Researcher: The target is a beta/gamma crystallin domain-containing protein from Streptomyces marokkonensis, possibly just one domain of it. Its sequence is: MVKNALKAVGTILTAVVLATGFSSSASAANRVDCAGRTDFVTLIAPTGVEYCFANAGTLHLSVLTHEIKSGNNRVVVTFHDGEVWRLDQKYLHAHIHGTVVRLDIY

The starting design is a 92-residue minibinder: MERLEEELRRNGFSERERAVIRAVYEKEYEEEQAKRPDGSPLTFSLARYDPPPGSKSRLVFLYFYDENGEIVGAHAMRVPFSPEERARRAAQ

Modelled complex:
Amino acid sequence: MVKNALKAVGTILTAVVLATGFSSSASAANRVDCAGRTDFVTLIAPTGVEYCFANAGTLHLSVLTHEIKSGNNRVVVTFHDGEVWRLDQKYLHAHIHGTVVRLDIY
Amino acid sequence: MERLEEELRRNGFSERERAVIRAVYEKEYEEEQAKRPDGSPLTFSLARYDPPPGSKSRLVFLYFYDENGEIVGAHAMRVPFSPEERARRAAQ
Repeated sequence: MVKNALKAVGTILTAVVLATGFSSSASAANRVDCAGRTDFVTLIAPTGVEYCFANAGTLHLSVLTHEIKSGNNRVVVTFHDGEVWRLDQKYLHAHIHGTVVRLDIY
Repeated sequence: MERLEEELRRNGFSERERAVIRAVYEKEYEEEQAKRPDGSPLTFSLARYDPPPGSKSRLVFLYFYDENGEIVGAHAMRVPFSPEERARRAAQ
């Protein structure tokens, strides 16, 4: 009984350390202050509110959007209804409507 | 504006497509021209791509050019098909 309990405890500790020690050294895209810059990926809500993102990687989000600017990036946009749209051109201004649930920035 | 209507006619856009393109053109032309240091007029081009079967929308591209022919603005528009339009396309 004691031998089995010690083995189970060791396994649990290893899992906890792995979760804390290896969270995402791979760069994920992150939200940033727009700061008047045009080189960020920008999602624009129907209200006119802008959400800016930097760095290559993947973001999971839920943003009602009617315009997207790719800035100095290429992006793949996934909408709530499952439609996927490739903006494979830098400084492209896309006029779309939908809730963005995933943003992949390259 | 008369150049825009000529291009819409030449490219064979539907009235629904034309309405979307007009709205984007009117807004974005002003914004792109305001960035010009001297207020010089812009020219433009339109492109329509045939979507794959089963698509629910068409992509339309609008490019603005300066006096040297350099692209100064690039715009994409997703124009959803109407239910009637989707039915006609599926029957083809």

Where does it sit on the target?

Modeller: Its third strand pairs with the target strand carrying His93 and His95, with the target's Leu92, Trp85 and Glu83 nearby. All the structures and binding outcomes here are computed, and none comes from a measurement.

Researcher: Take each binder mutation against the baseline, meaning the best design so far. What is the effect of I71F on binding?

Modeller: Negative, and strongly so in the prediction. The binder's Ile71 lies in a loop with no stable target contact, yet with phenylalanine there the binder cannot be placed reliably. The contacts don't explain why.

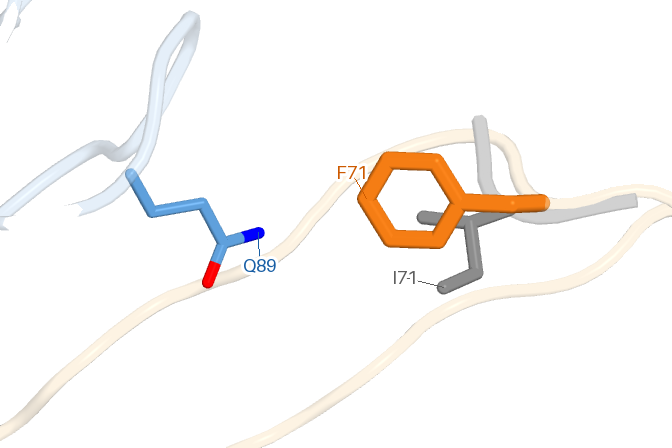
I71F near target Gln89, with the old side chain gray, the new one orange and target residues blue. Here and below, any dashes link polar atoms that lie close in one sampled model; some don't hold up in repeat predictions, and the text doesn't count them.

Researcher: Does A76Y with R78H give better affinity than the baseline?

Modeller: No, far poorer predicted affinity. Both positions are on the binder's third strand. Ala76 makes backbone hydrogen bonds to target His93 and His95 and rests against Leu92. Binder Arg78 forms a salt bridge with target Glu83, lies against Trp85 and bonds to the His95 backbone. The variant has no dependable pose. Crowding by tyrosine or loss of the positive charge could be responsible, but the two aren't separated.

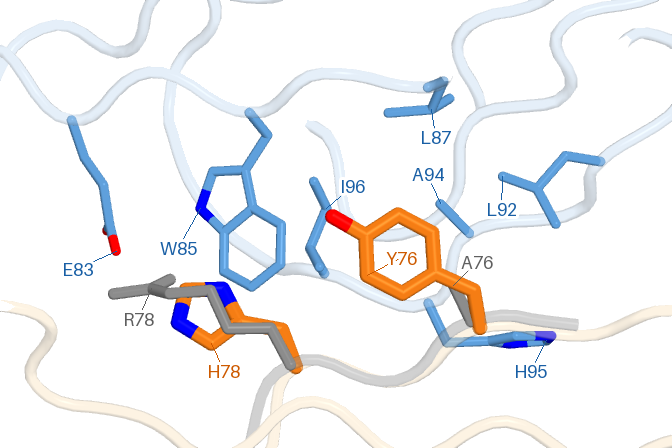
A76Y and R78H, with target residues including Glu83, Trp85, Leu92 and His95.

Researcher: Would the binder bind better or worse after V24Y?

Modeller: Much worse, by the prediction. Val24, on the binder's second helix, sits against target His95. With tyrosine no convincing complex emerges, perhaps because the ring is too big for that space.

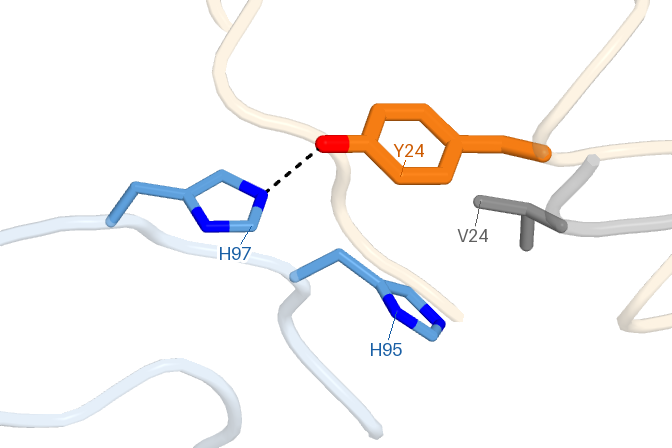
V24Y beside target His95 and His97.

Researcher: Tighter or looser binding after R9E?

Modeller: Neither, really, as modelled, so it isn't kept. This position on the binder's first helix makes no lasting target contact with either charge. A hydrogen bond appears between binder Ser57 and target Glu83, without evident benefit.

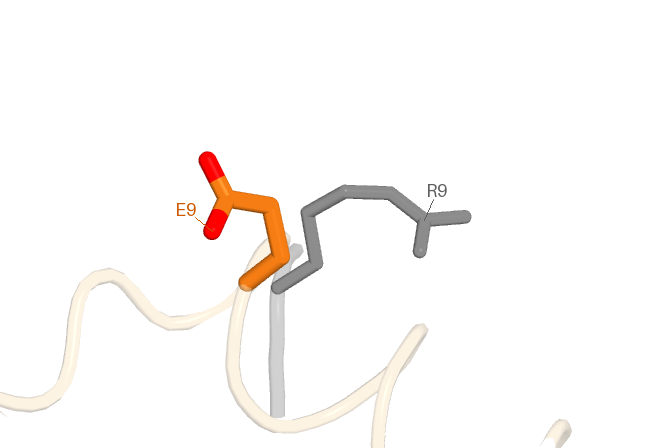
R9E, with no target residue close enough to draw.

Researcher: Does the V24L variant bind less well than the baseline?

Modeller: Yes, it is predicted to bind less well. Leucine still meets target His95, while binder Glu28 gains a hydrogen bond to that histidine and binder Ala74 gains contact with target Leu92. Those additions don't account for a loss. Together with the tyrosine result, this suggests that the position suits compact valine better than larger side chains.

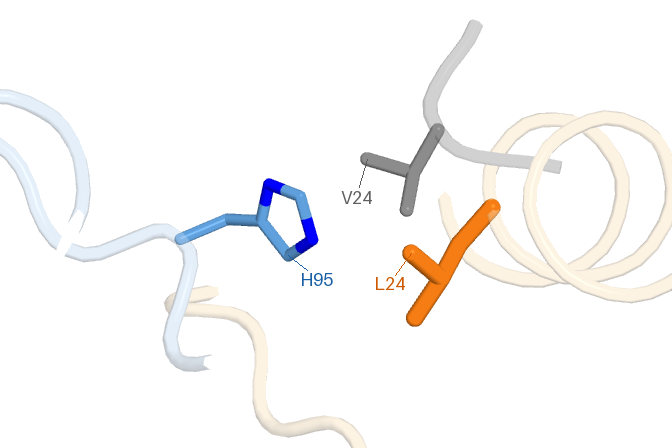
V24L beside target His95.

Researcher: What is the effect of Y49Q?

Modeller: Neutral, in the prediction, and the baseline stands. Neither tyrosine nor glutamine at this spot on the binder's first strand engages the target consistently.

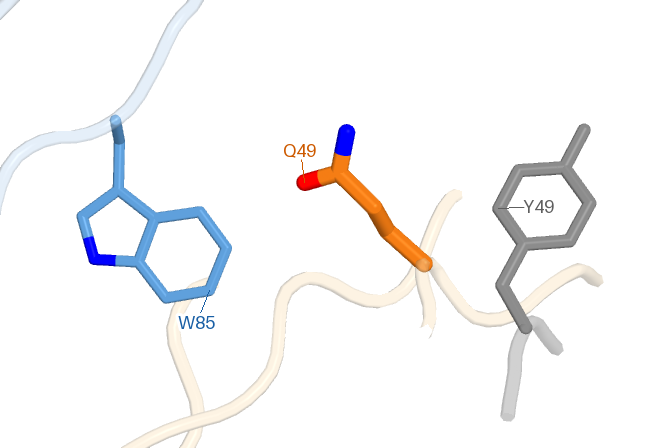
Y49Q, shown with target Trp85.

Researcher: Does Y63H improve affinity?

Modeller: No, the computed affinity is about equal, so Tyr63 stays. On the binder's second strand, either ring only grazes target Gln89, which may be why the swap matters little.

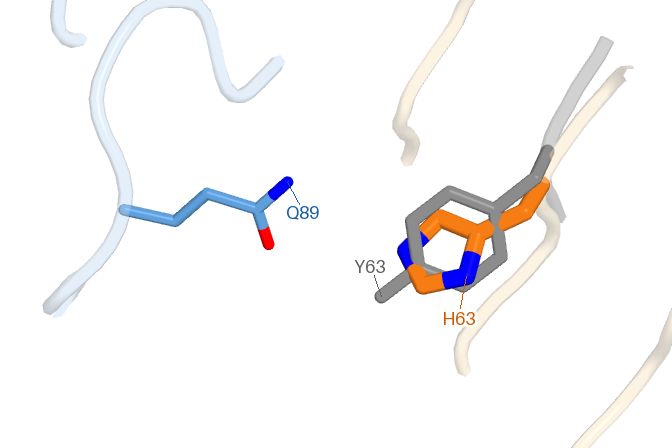
Y63H near target Gln89.

Researcher: Would binding be better or worse after F61V?

Modeller: Worse, as modelled. Phe61, on the binder's second strand, makes a hydrophobic contact with target Leu92, which valine hardly reaches. Binder Met77 also loses its contact with target His95. The large ring seems necessary to span the gap to the leucine.

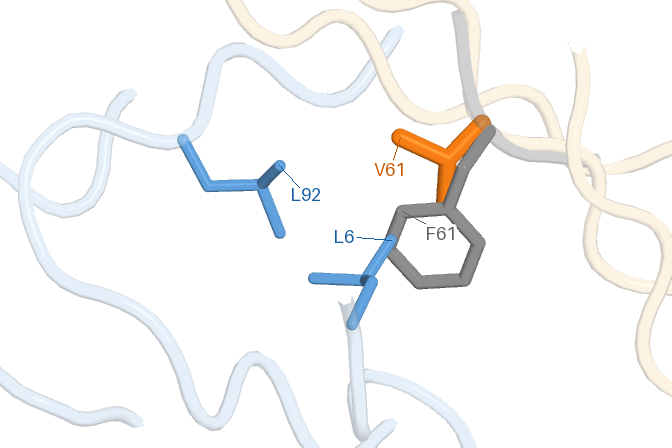
F61V, shown with target Leu6 and Leu92.

Researcher: Tighter or looser with F61L and A74V together?

Modeller: Looser is the prediction. Binder Leu61 loses the hold that phenylalanine has on target Leu92. On the third strand, binder Val74 keeps alanine's backbone bond to target His93 and adds its own contact with Leu92. Neither mutation is isolated, but the result fits the idea that the ring is hard to replace.

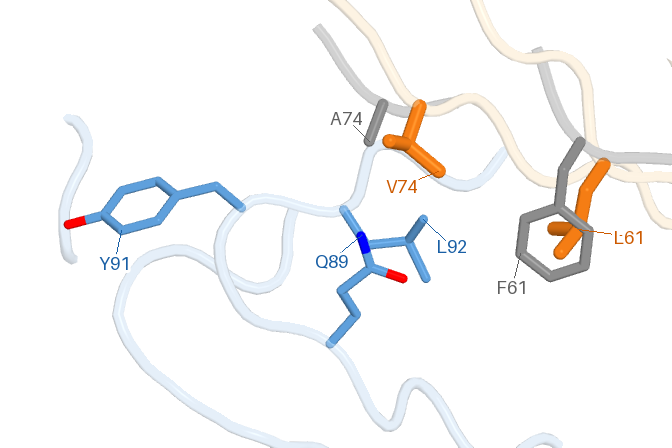
F61L and A74V near target Gln89, Tyr91 and Leu92.

Researcher: Does the variant with V24H and H75Y bind less well?

Modeller: Yes, far less well in the prediction. Binder Val24 and His75 both lean on target His95. From the third strand, His75 also hydrogen-bonds to it and touches target His93. With both replaced, the binder's placement becomes uncertain. Two larger side chains may crowd the same histidine, though neither can be blamed alone.

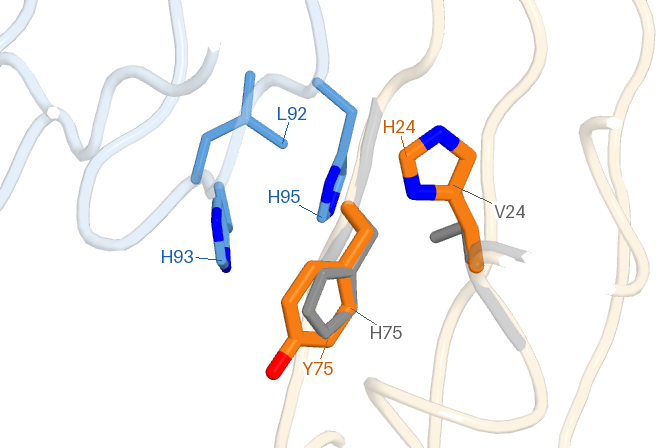
V24H and H75Y, shown with target Leu92, His93 and His95.

Researcher: What does Y49Q with D50P do to binding?

Modeller: Positive, as computed, and this variant becomes the baseline. Neither position holds a target contact before or after, so contacts offer no explanation. Since Y49Q alone is neutral, the proline probably matters, by itself or with the glutamine. Proline restricts the backbone and might steady this binder loop.

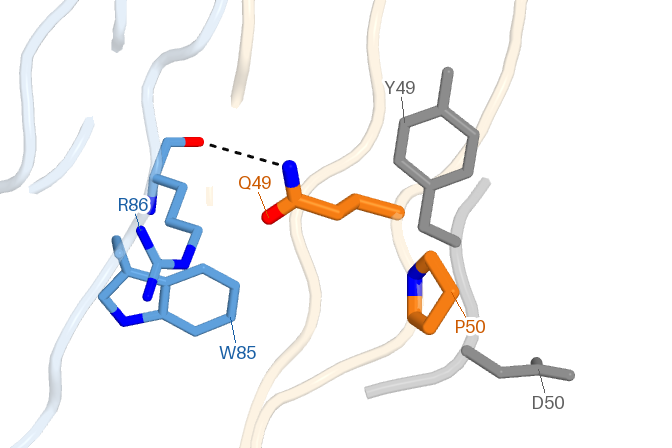
Y49Q and D50P, shown with target Trp85 and Arg86.

Researcher: Does A76P give better affinity than this new baseline?

Modeller: No, poorer affinity is expected. Like alanine, binder Pro76 nestles against target Leu92 and Ala94 and bonds to the His95 backbone, but its backbone bond to His93 is gone. Proline has no amide hydrogen to donate, which likely weakens the strand pairing. A new bond from binder His75 to the target's His93 backbone apparently doesn't compensate.

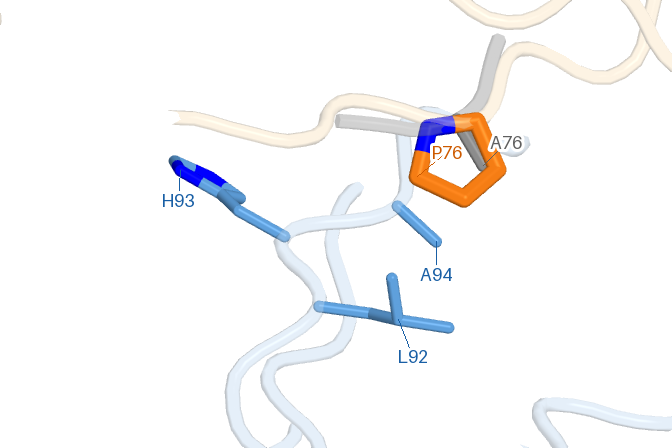
A76P beside target Leu92, His93 and Ala94.

Researcher: Better or worse after S55Y?

Modeller: Better, by the prediction, and it is carried forward. Ser55, in a binder loop, hydrogen-bonds to target Glu83. Tyrosine instead lies against target Glu83 and Trp85 and hydrogen-bonds to the Val84 backbone. The gain plausibly comes from combining a broad ring with a hydroxyl that reaches farther.

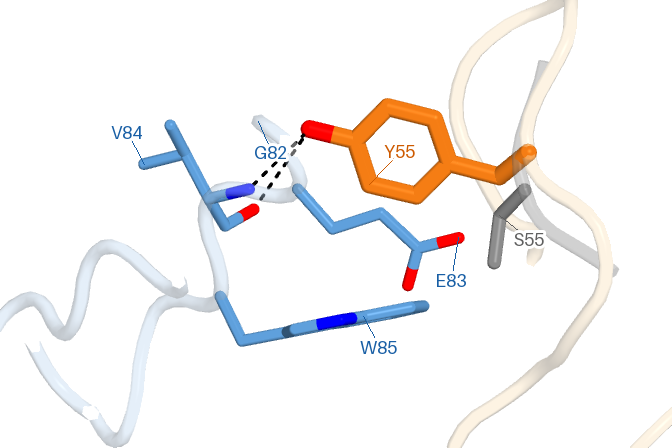
S55Y beside target Gly82, Glu83, Val84 and Trp85.

Researcher: Tighter or looser after Q49F with Y55M?

Modeller: Looser, as modelled, and the binder shifts position. Binder Gln49 only brushes target Arg86, whereas Phe49 contacts target Ala8. Binder Met55 still meets target Glu83 and Trp85 and adds Thr11, but loses the bond to Val84. Binder Arg78 gains contact with target Trp85, and binder Glu28 nears the similarly charged target Glu67. The lost bond and the repulsion could both hurt, but the mutations' effects can't be separated.

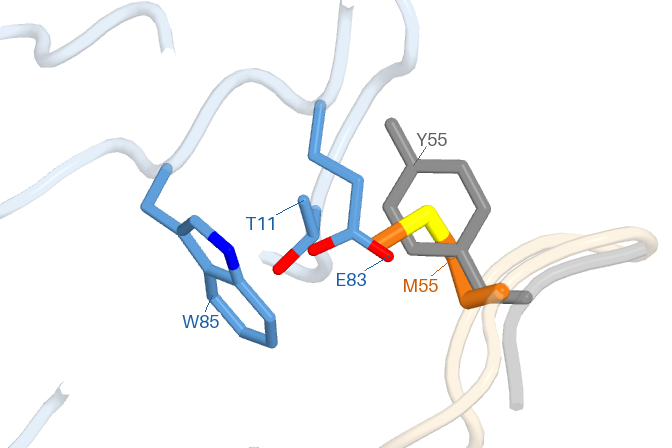
Y55M, shown with target Thr11, Glu83 and Trp85.

Researcher: Does the M77V variant bind less well than the baseline?

Modeller: No, it is predicted to bind better, and it becomes the baseline. Met77, on the binder's third strand, rests on target His95, which valine only skims. Binder Pro52 gains contact with target Trp85, while binder Lys56 and Ser57 lose hydrogen bonds to target Glu83, and binder Glu28 comes close to target Glu67. These mixed changes give no clear explanation. Valine's preference for strands may help.

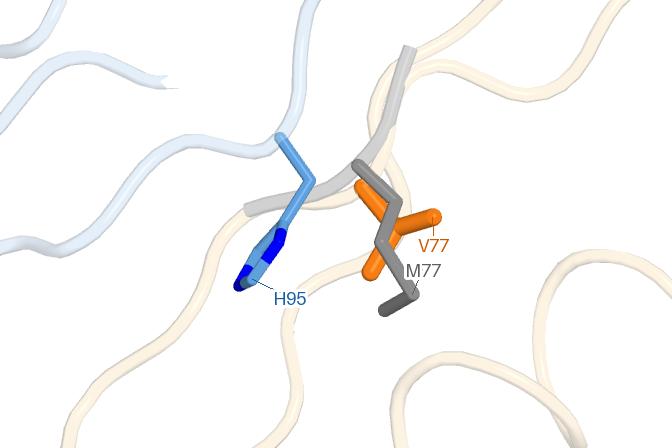
M77V beside target His95.

Researcher: What is the effect of Q49N with V77M?

Modeller: Negative, in the prediction. Binder position 49 has no stable target contact either way. Binder Met77 regains target His95, the bonds from binder Lys56 and Ser57 to target Glu83 return, and binder Arg78 touches target Phe79. However, binder Pro52 and Phe61 lose target Trp85 and Leu92, respectively. Undoing M77V is the likely cause, though asparagine may contribute.

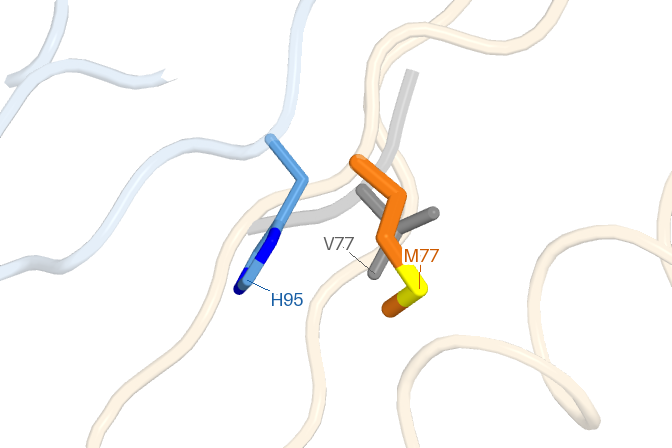
V77M beside target His95.

Researcher: Does Y55S give better affinity than the baseline?

Modeller: No, poorer computed affinity. Binder Ser55 and the Lys56 backbone hydrogen-bond to target Glu83, but tyrosine's packing against target Glu83 and Trp85 disappears, along with its bond to Val84. Tyrosine is thus favored over serine with either methionine or valine at binder position 77.

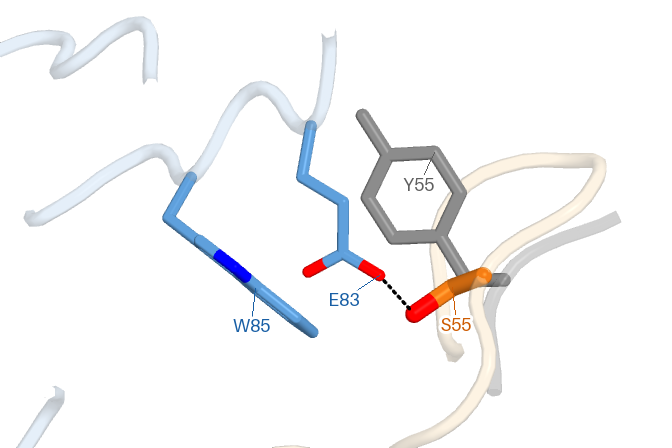
Y55S, shown with target Glu83 and Trp85.

Researcher: Which design is best overall?

Modeller: The one carrying Y49Q, D50P, S55Y and M77V. It is predicted to bind far better than the start, with a confidently modelled interface: MERLEEELRRNGFSERERAVIRAVYEKEYEEEQAKRPDGSPLTFSLARQPPPPGYKSRLVFLYFYDENGEIVGAHAVRVPFSPEERARRAAQ

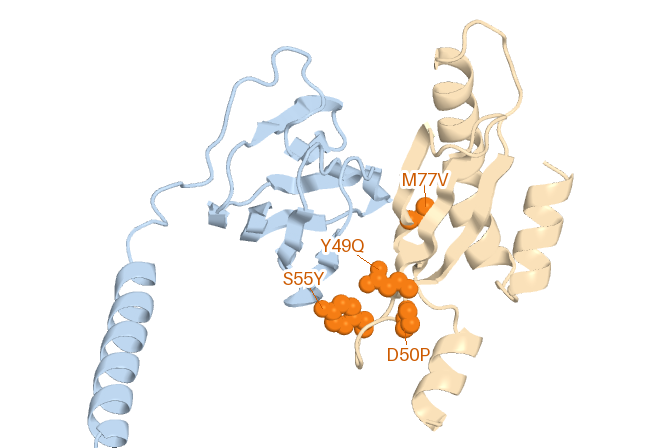
The whole final complex, with the target pale blue, the binder pale orange and side chains that differ from the start as orange spheres.

Researcher: What does this target want from a binder?

Modeller: The predictions favor intact strand pairing, from binder Ala74, Ala76 and Arg78 to the backbone of target His93 and His95. Around that core, they favor compact binder Val24 and hydrogen-bonding His75 at target His95, aromatic binder Phe61 at target Leu92, and positive binder Arg78 at target Glu83. The evidence for His75 and Arg78 is weaker, since each changes only alongside another mutation.

Near target Trp85, which binder Pro52 and Leu59 also cover, they favor a tyrosine at binder position 55 that both packs and hydrogen-bonds. Binder Val77 and probably Pro50 help with little direct contact, perhaps by shaping the backbone.

On the binder, the predictions argue against extra bulk at 24, proline and possibly large rings at 76, and smaller side chains at 55 or 61. They also give little reason to chase extra hydrogen bonds to target Glu83 at the expense of packing against its Trp85 and Leu92.